# Side-chain swaps in an antibody Fv against ferrous iron transport protein A

Target, ferrous iron transport protein A from Bacteroidota: MEKTEMLDSYLSGDTLIMEEVIDNQLSIQLYCMGFLPGEKITIERIAPFGDPLIISVDDTFISLRRDDAAKIRVKRAES

Starting Fv, numbered sequentially along each chain: VH: DVQLQESGPGLVKPSQSLSLTCTVTGYSITSGGAWNWIRQFPGNELEWMGYIDYGGSTNYNPSLKSRISITRDTSKNQFFLQLNPVTTEDTATYYCAREDEYTYLFDYWGQGTLVTVSA VL: DIKMTQSPSLMSASPGEKVTMTCSASSSAGLFYWYQQKPRSSPKPWIYLTSYLVSGVPARFSGSGSGTSYSLTISSMEAEDAATYYCQQLLKKVYTFGAGTKLEIK

The two are predicted to dock like this:
Amino acid sequence: MEKTEMLDSYLSGDTLIMEEVIDNQLSIQLYCMGFLPGEKITIERIAPFGDPLIISVDDTFISLRRDDAAKIRVKRAES
Amino acid sequence: DVQLQESGPGLVKPSQSLSLTCTVTGYSITSGGAWNWIRQFPGNELEWMGYIDYGGSTNYNPSLKSRISITRDTSKNQFFLQLNPVTTEDTATYYCAREDEYTYLFDYWGQGTLVTVSA
Amino acid sequence: DIKMTQSPSLMSASPGEKVTMTCSASSSAGLFYWYQQKPRSSPKPWIYLTSYLVSGVPARFSGSGSGTSYSLTISSMEAEDAATYYCQQLLKKVYTFGAGTKLEIK
Repeated sequence: MEKTEMLDSYLSGDTLIMEEVIDNQLSIQLYCMGFLPGEKITIERIAPFGDPLIISVDDTFISLRRDDAAKIRVKRAES
Repeated sequence: DVQLQESGPGLVKPSQSLSLTCTVTGYSITSGGAWNWIRQFPGNELEWMGYIDYGGSTNYNPSLKSRISITRDTSKNQFFLQLNPVTTEDTATYYCAREDEYTYLFDYWGQGTLVTVSA
Repeated sequence: DIKMTQSPSLMSASPGEKVTMTCSASSSAGLFYWYQQKPRSSPKPWIYLTSYLVSGVPARFSGSGSGTSYSLTISSMEAEDAATYYCQQLLKKVYTFGAGTKLEIK
């Protein structure tokens, strides 16, 4: 059963495990910044009007348009 | 609505302490965001100095860490800069600015106060 | 330390001309912003998170970029756009400004 959702379906404060990026150009950009499959991603903020998202891996923060977040498969982090 | 106003002495001698006050109206400094000091040198270069956030935690530019202190008085809705000791290279226009909680944009700035460090 | 290099340091444009200025980072930047400053005024927030216009900024402005290369574009120059523009990034809790691009009207 596929219980993973795209990153754009989660809320500020959520911590997720990155599974895959379904766009080649976006994956190159994210991987260069350390946003890799298996990494723990936190949604730090969602800007006013819902776009963009500010997400982090460790202390690296980047902004991400919702349209791009919809191309990132994630699952909730297990405690 | 949100307004910031810098105040303090415009002239400071080398080796002494620079102290500035930012008075905030229209928003409580404990409600959110981070409350920053940013300076602009005579050549127009901007330098972020540090902040105190809504919860009272501070973060400083590593280049200033040994000399800077940012504090606040929440009952007066004010936050403060101390830079000690100063040299003539600290001559600049000093701004206080709010960092928005959601975008981290410096969305409101004071009008700035010139501080000259001269013997 | 990330160094921010704005190019050009000074430029002129005629009314109606397309203007593009750049900001290069010495390594991949984090969160990215632009500020406009006119003489004897404090910097004004202009573009946040790379490409989002601050409320009240004319639609002729746009921002783009990623990694080490960012740009601000004015699709059609107007006299009121003459100002100095600063880029700024935030990475690992350290905020860094560029040296500015001064834009003059011809």

All structures and outcomes here are computed predictions, and none has been verified by measurement.

## Round 1: light L49->W

Relative to the starting design, our first incumbent, light L49->W is predicted to make the Fv a much poorer binder. Light L49, in CDR-L2, rests against target P52, I54 and S63. With tryptophan there, the model finds no reliable placement for the Fv. The site may be closely fitted to leucine's size and shape.

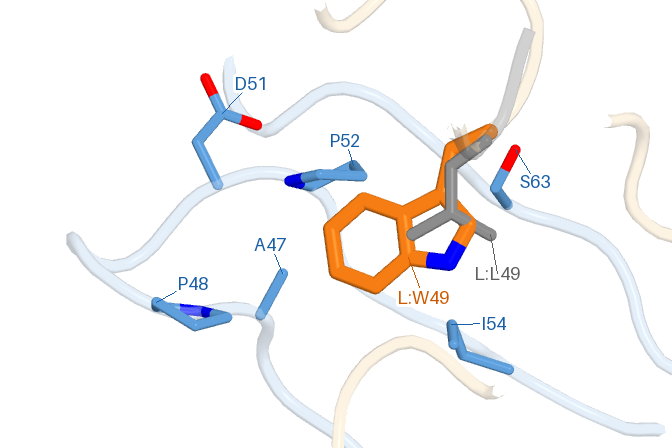
Light L49->W laid onto the incumbent's pose, with the old side chain gray, the new one orange, and target A47, P48, D51, P52, I54 and S63 blue. Each close-up shows one of several predicted models, with close polar atoms joined by dashes; the text counts only contacts that most of the models share.

## Round 2: light L31->M + light T50->L

The light L31->M + light T50->L variant, set against the incumbent, is a far weaker predicted binder. Light L31, in CDR-L1, nestles against target strand residues I54, F61, I62 and S63, while light T50, in CDR-L2, only grazes target S63. The variant's binding geometry is uncertain. Replacing the well-packed leucine is the likelier cause, but either swap could contribute.

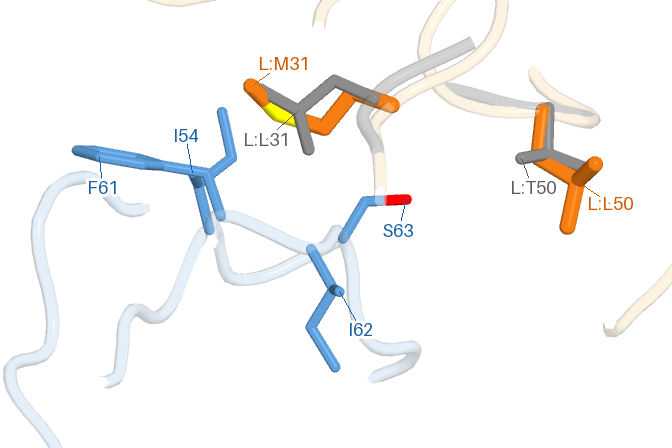
Light L31->M + light T50->L beside target I54, F61, I62 and S63.

## Round 3: light L91->G

With light L91->G in place, the Fv is expected to bind more loosely than the incumbent. This CDR-L3 leucine brushes target T60, whereas glycine brushes target F61. Elsewhere, light A29 gains packing against target T60, and light G30 and K92 gain hydrogen bonds to the target backbone at F61 and D58, respectively. These gains do not explain the decline; perhaps glycine makes the loop too flexible.

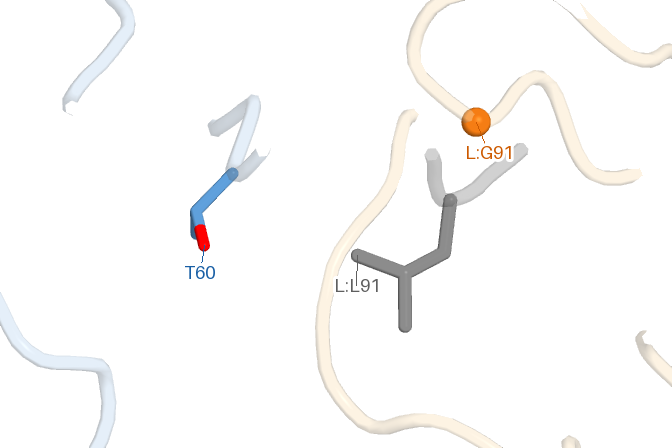
Light L91->G near target T60.

## Round 4: heavy T103->Q + light L49->F

For target binding, heavy T103->Q + light L49->F is computed to be strongly unfavorable. In the incumbent, heavy T103 of CDR-H3 lightly touches target A47, P48 and I54, and light L49 sits against target P52, I54 and S63. No dependable complex emerges for the variant. Another aromatic ring at light 49 echoes round 1, though the glutamine may share the blame.

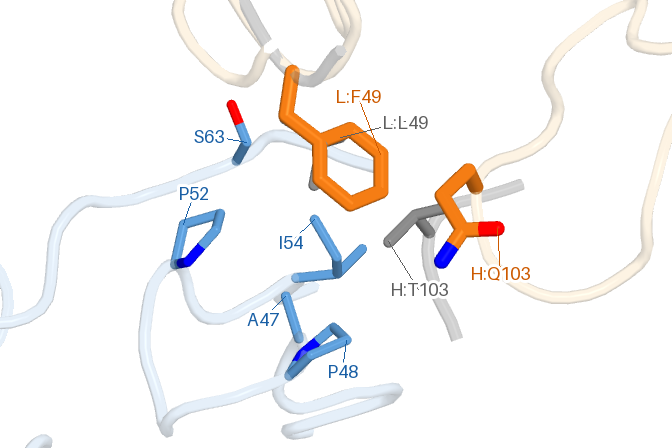
Heavy T103->Q + light L49->F with target A47, P48, P52, I54 and S63.

## Round 5: heavy Y104->V + light L49->I

What is modeled here is heavy Y104->V + light L49->I, and it appears to impair binding severely. Heavy Y104, in CDR-H3, lies against target R45, I54 and F61, sharing target I54 with light L49. The variant cannot be placed with any certainty. Valine lacks the ring's reach, and isoleucine branches nearer the backbone than leucine, so either could spoil the fit.

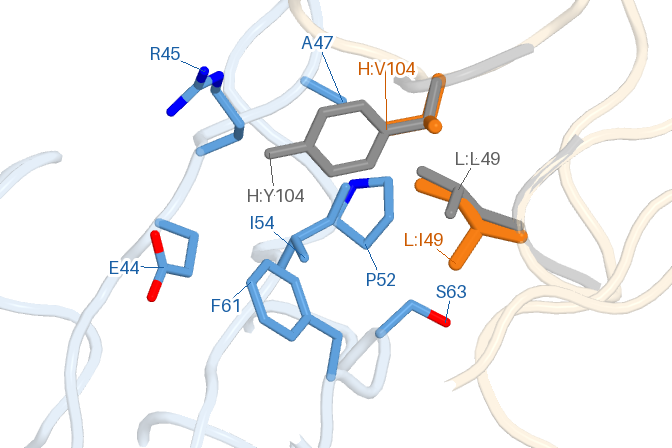
Heavy Y104->V + light L49->I laid onto the incumbent's pose, with target E44, R45, A47, P52, I54, F61 and S63.

## Round 6: heavy E101->Y + light S28->M

As far as predicted binding goes, heavy E101->Y + light S28->M is beneficial, and this variant becomes the incumbent. Heavy 101, in CDR-H3, keeps its backbone hydrogen bond to target R45, and tyrosine adds packing against that arginine. In CDR-L1, light S28 contacts target M33, whereas methionine settles against neighboring C32 on the target helix.

Aromatic rings lie well against arginine, and flexible methionine suits nonpolar surfaces. Both swaps plausibly help, but their effects cannot be separated.

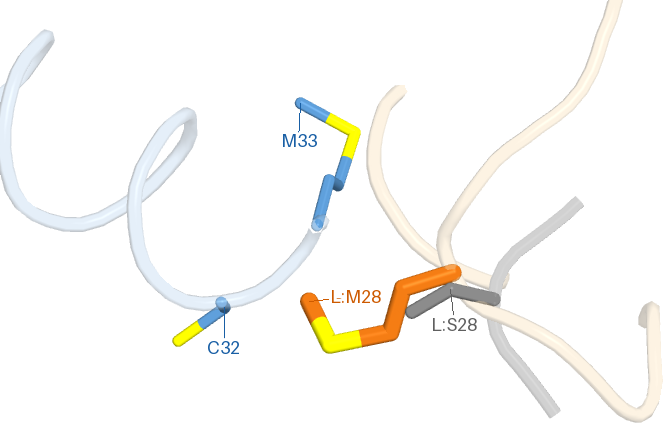
Light S28->M beside target C32 and M33.

## Round 7: light L31->I

Relative to the new incumbent, light L31->I is predicted to make the Fv a much poorer binder. Leucine fits against target I54, F61, I62 and S63, but isoleucine leaves the model without a convincing arrangement. The two side chains match in size and are similarly hydrophobic, so this single swap suggests that shape matters here.

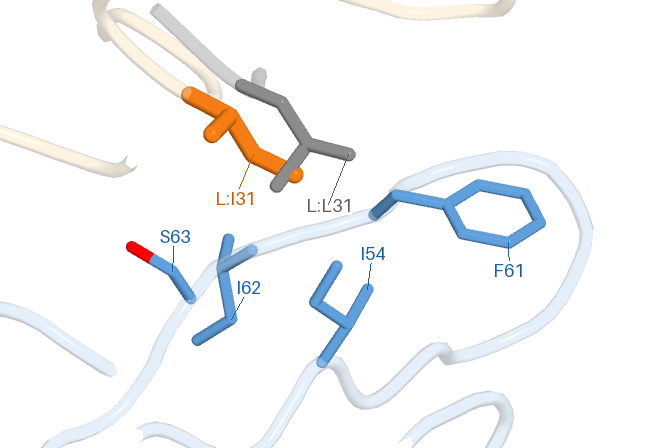
Light L31->I against target I54, F61, I62 and S63.

## Round 8: light A29->E + light S51->D

The light A29->E + light S51->D variant, set against the incumbent, is a weaker predicted binder. Light A29, in CDR-L1, skims target M33, T60, F61 and I62; glutamate presses against target M33 and T60. In CDR-L2, light 51 trades its hydrogen bond to target R65 for a salt bridge.

The contacts look richer, so they do not account for the result. One possibility is that stripping water from the new charges costs more than their interactions repay.

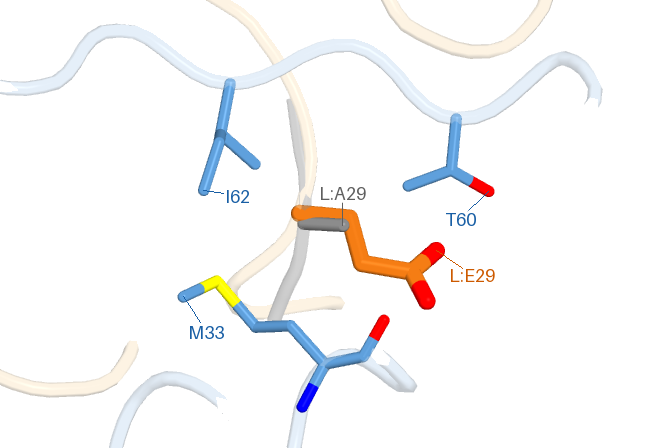
Light A29->E near target M33, T60 and I62.

## Round 9: heavy Y104->F

With heavy Y104->F in place, the Fv is expected to bind more tightly, and the swap joins the incumbent. Both rings contact target R45, I54 and F61, so the partners alone do not explain the gain. Only the hydroxyl is removed, which suggests that this largely nonpolar patch prefers a ring without a polar tip.

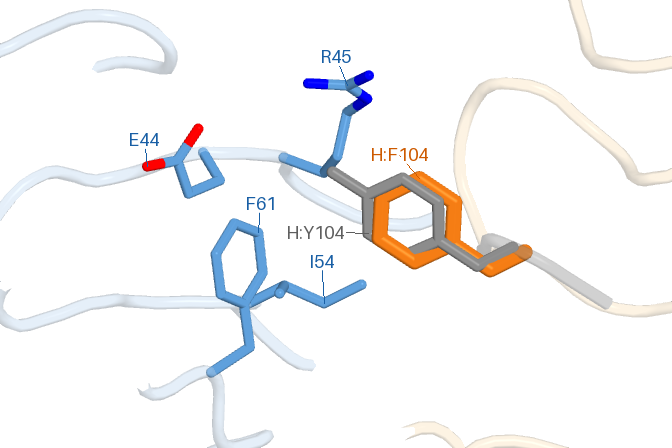
Heavy Y104->F with target E44, R45, I54 and F61.

## Round 10: heavy Y101->R + light L31->M

For target binding, heavy Y101->R + light L31->M is computed to be highly unfavorable. The incumbent sets heavy Y101 against target R45 and light L31 against target I54, F61, I62 and S63; the variant yields no trustworthy contacts. Arginine may repel target R45, but methionine at light 31 also accompanies the steep drop in round 2.

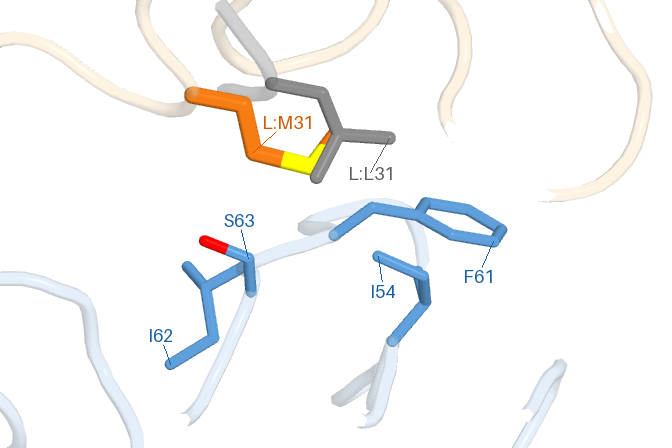
Light L31->M beside target I54, F61, I62 and S63.

## Round 11: light L49->Y + light Y52->H

This round models light L49->Y + light Y52->H, which appears to weaken binding greatly. Both original CDR-L2 residues lean on target P52, and light Y52 also contacts and hydrogen-bonds to target D51. How the variant would sit is unresolved. Losing light L49 is again the suspect, although histidine's effect is not isolated.

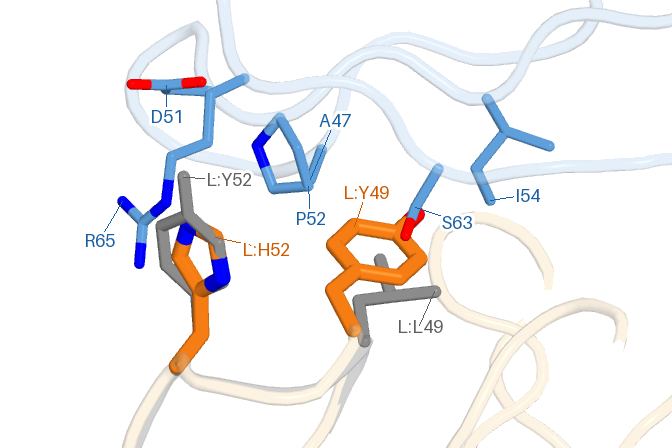
Light L49->Y + light Y52->H laid onto the incumbent's pose, with target A47, D51, P52, I54, S63 and R65.

## Round 12: heavy Y101->P + heavy L105->A

As far as predicted binding goes, heavy Y101->P + heavy L105->A is very detrimental. Heavy Y101 meets target R45 through packing and a backbone hydrogen bond, while heavy L105 has no lasting target contact. The model settles on no clear complex. Proline restricts the backbone and alanine may remove internal support, so either could distort CDR-H3.

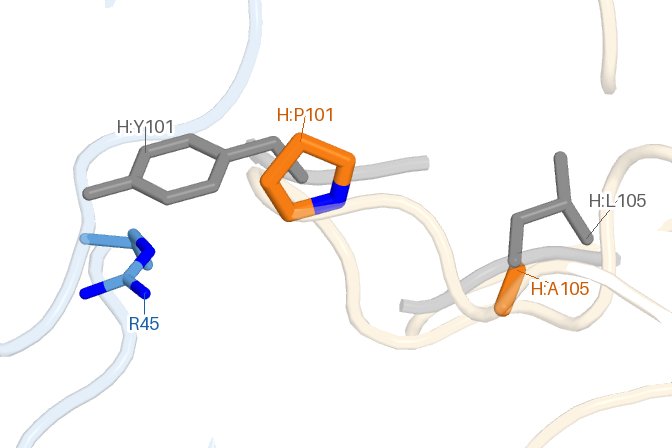
Heavy Y101->P + heavy L105->A with target R45.

## Round 13: heavy Y101->F + heavy Y102->M

Relative to the incumbent, heavy Y101->F + heavy Y102->M is predicted to make the Fv a poorer binder. Phenylalanine keeps both interactions with target R45, and its CDR-H3 neighbor still only grazes target R45, I46, P48 and I54. Light M28 gains packing against target M33, while light G30 loses a backbone hydrogen bond that the incumbent makes with target F61. These shifts offer no clear explanation.

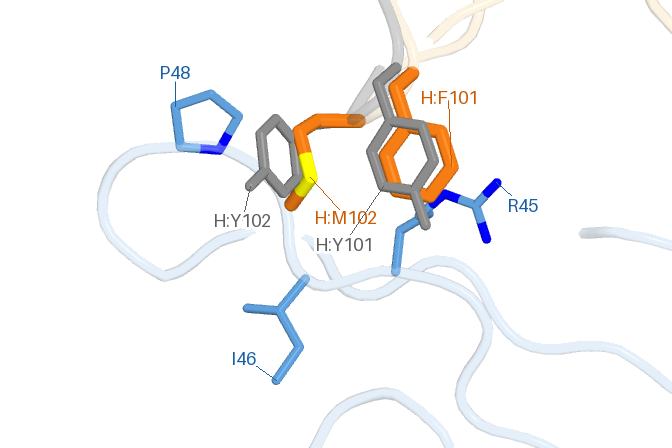
Heavy Y101->F + heavy Y102->M near target R45, I46 and P48.

## Round 14: heavy Y102->N

The heavy Y102->N variant, set against the incumbent, is a roughly equivalent predicted binder and is not carried forward. Asparagine retains the glancing contacts with target R45, I46, P48 and I54 and adds one with A47, while heavy T103 gains packing against target P48. Tolerance of so different a side chain suggests that heavy 102 contributes little.

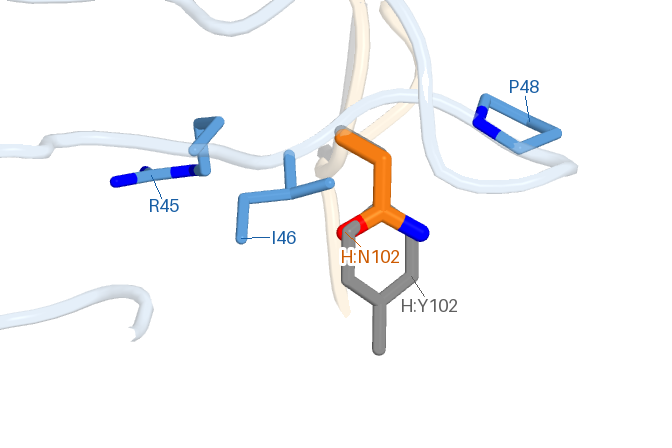
Heavy Y102->N near target R45, I46 and P48.

## Round 15: light Y52->M + light K92->R

With light Y52->M + light K92->R in place, the Fv is expected to bind more tightly than the incumbent, and both swaps are kept. Methionine preserves packing against target P52 but gives up tyrosine's packing and hydrogen bond with target D51. In CDR-L3, light K92 by now only brushes target D59 and T60, whereas arginine lies against the former and hydrogen-bonds to the latter.

Elsewhere, heavy T103 gains packing against target P48, as does light M28 against target M33. Light framework residue S66 gains a hydrogen bond to target Q29, and light G30 loses its backbone bond with target F61. Arginine's longer reach and extra hydrogen-bond donors may suit its acidic, polar neighbors, but neither swap can be credited alone.

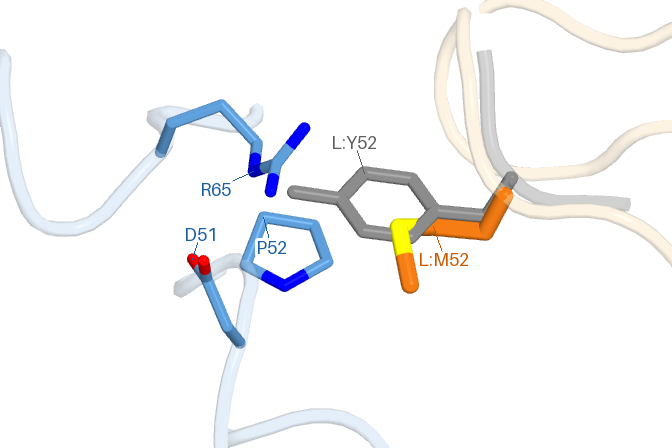
Light Y52->M beside target D51, P52 and R65.

## The resulting design

The best design overall carries heavy E101->Y + heavy Y104->F + light S28->M + light Y52->M + light K92->R, and is predicted to bind far better than the start.

Final Fv: VH: DVQLQESGPGLVKPSQSLSLTCTVTGYSITSGGAWNWIRQFPGNELEWMGYIDYGGSTNYNPSLKSRISITRDTSKNQFFLQLNPVTTEDTATYYCAREDYYTFLFDYWGQGTLVTVSA VL: DIKMTQSPSLMSASPGEKVTMTCSASSMAGLFYWYQQKPRSSPKPWIYLTSMLVSGVPARFSGSGSGTSYSLTISSMEAEDAATYYCQQLLRKVYTFGAGTKLEIK

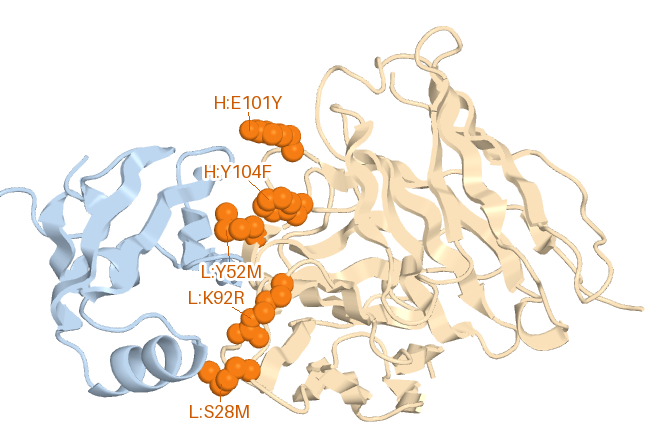
The final complex, with the target pale blue, the binder pale orange, and side chains that differ from the start as orange spheres.

## What this target wants

The predictions favor a closely fitted hydrophobic core around target I54, with leucine at light 31 and 49 and phenylalanine at heavy 104. Around it, they favor two pairs: tyrosine at heavy 101 against target R45 with methionine at light 28 on the target helix, and methionine at light 52 against target P52 with arginine at light 92 beside target D59 and T60. Heavy 102 accepts either tyrosine or asparagine.

Above all, the predictions discourage replacing either core leucine: every variant that does so fares much worse, though only light L49->W and light L31->I are tested alone. They also disfavor glycine at light 91 and, on evidence from paired swaps only, acidic residues at light 29 and 51, valine at heavy 104, and arginine, proline or phenylalanine at heavy 101.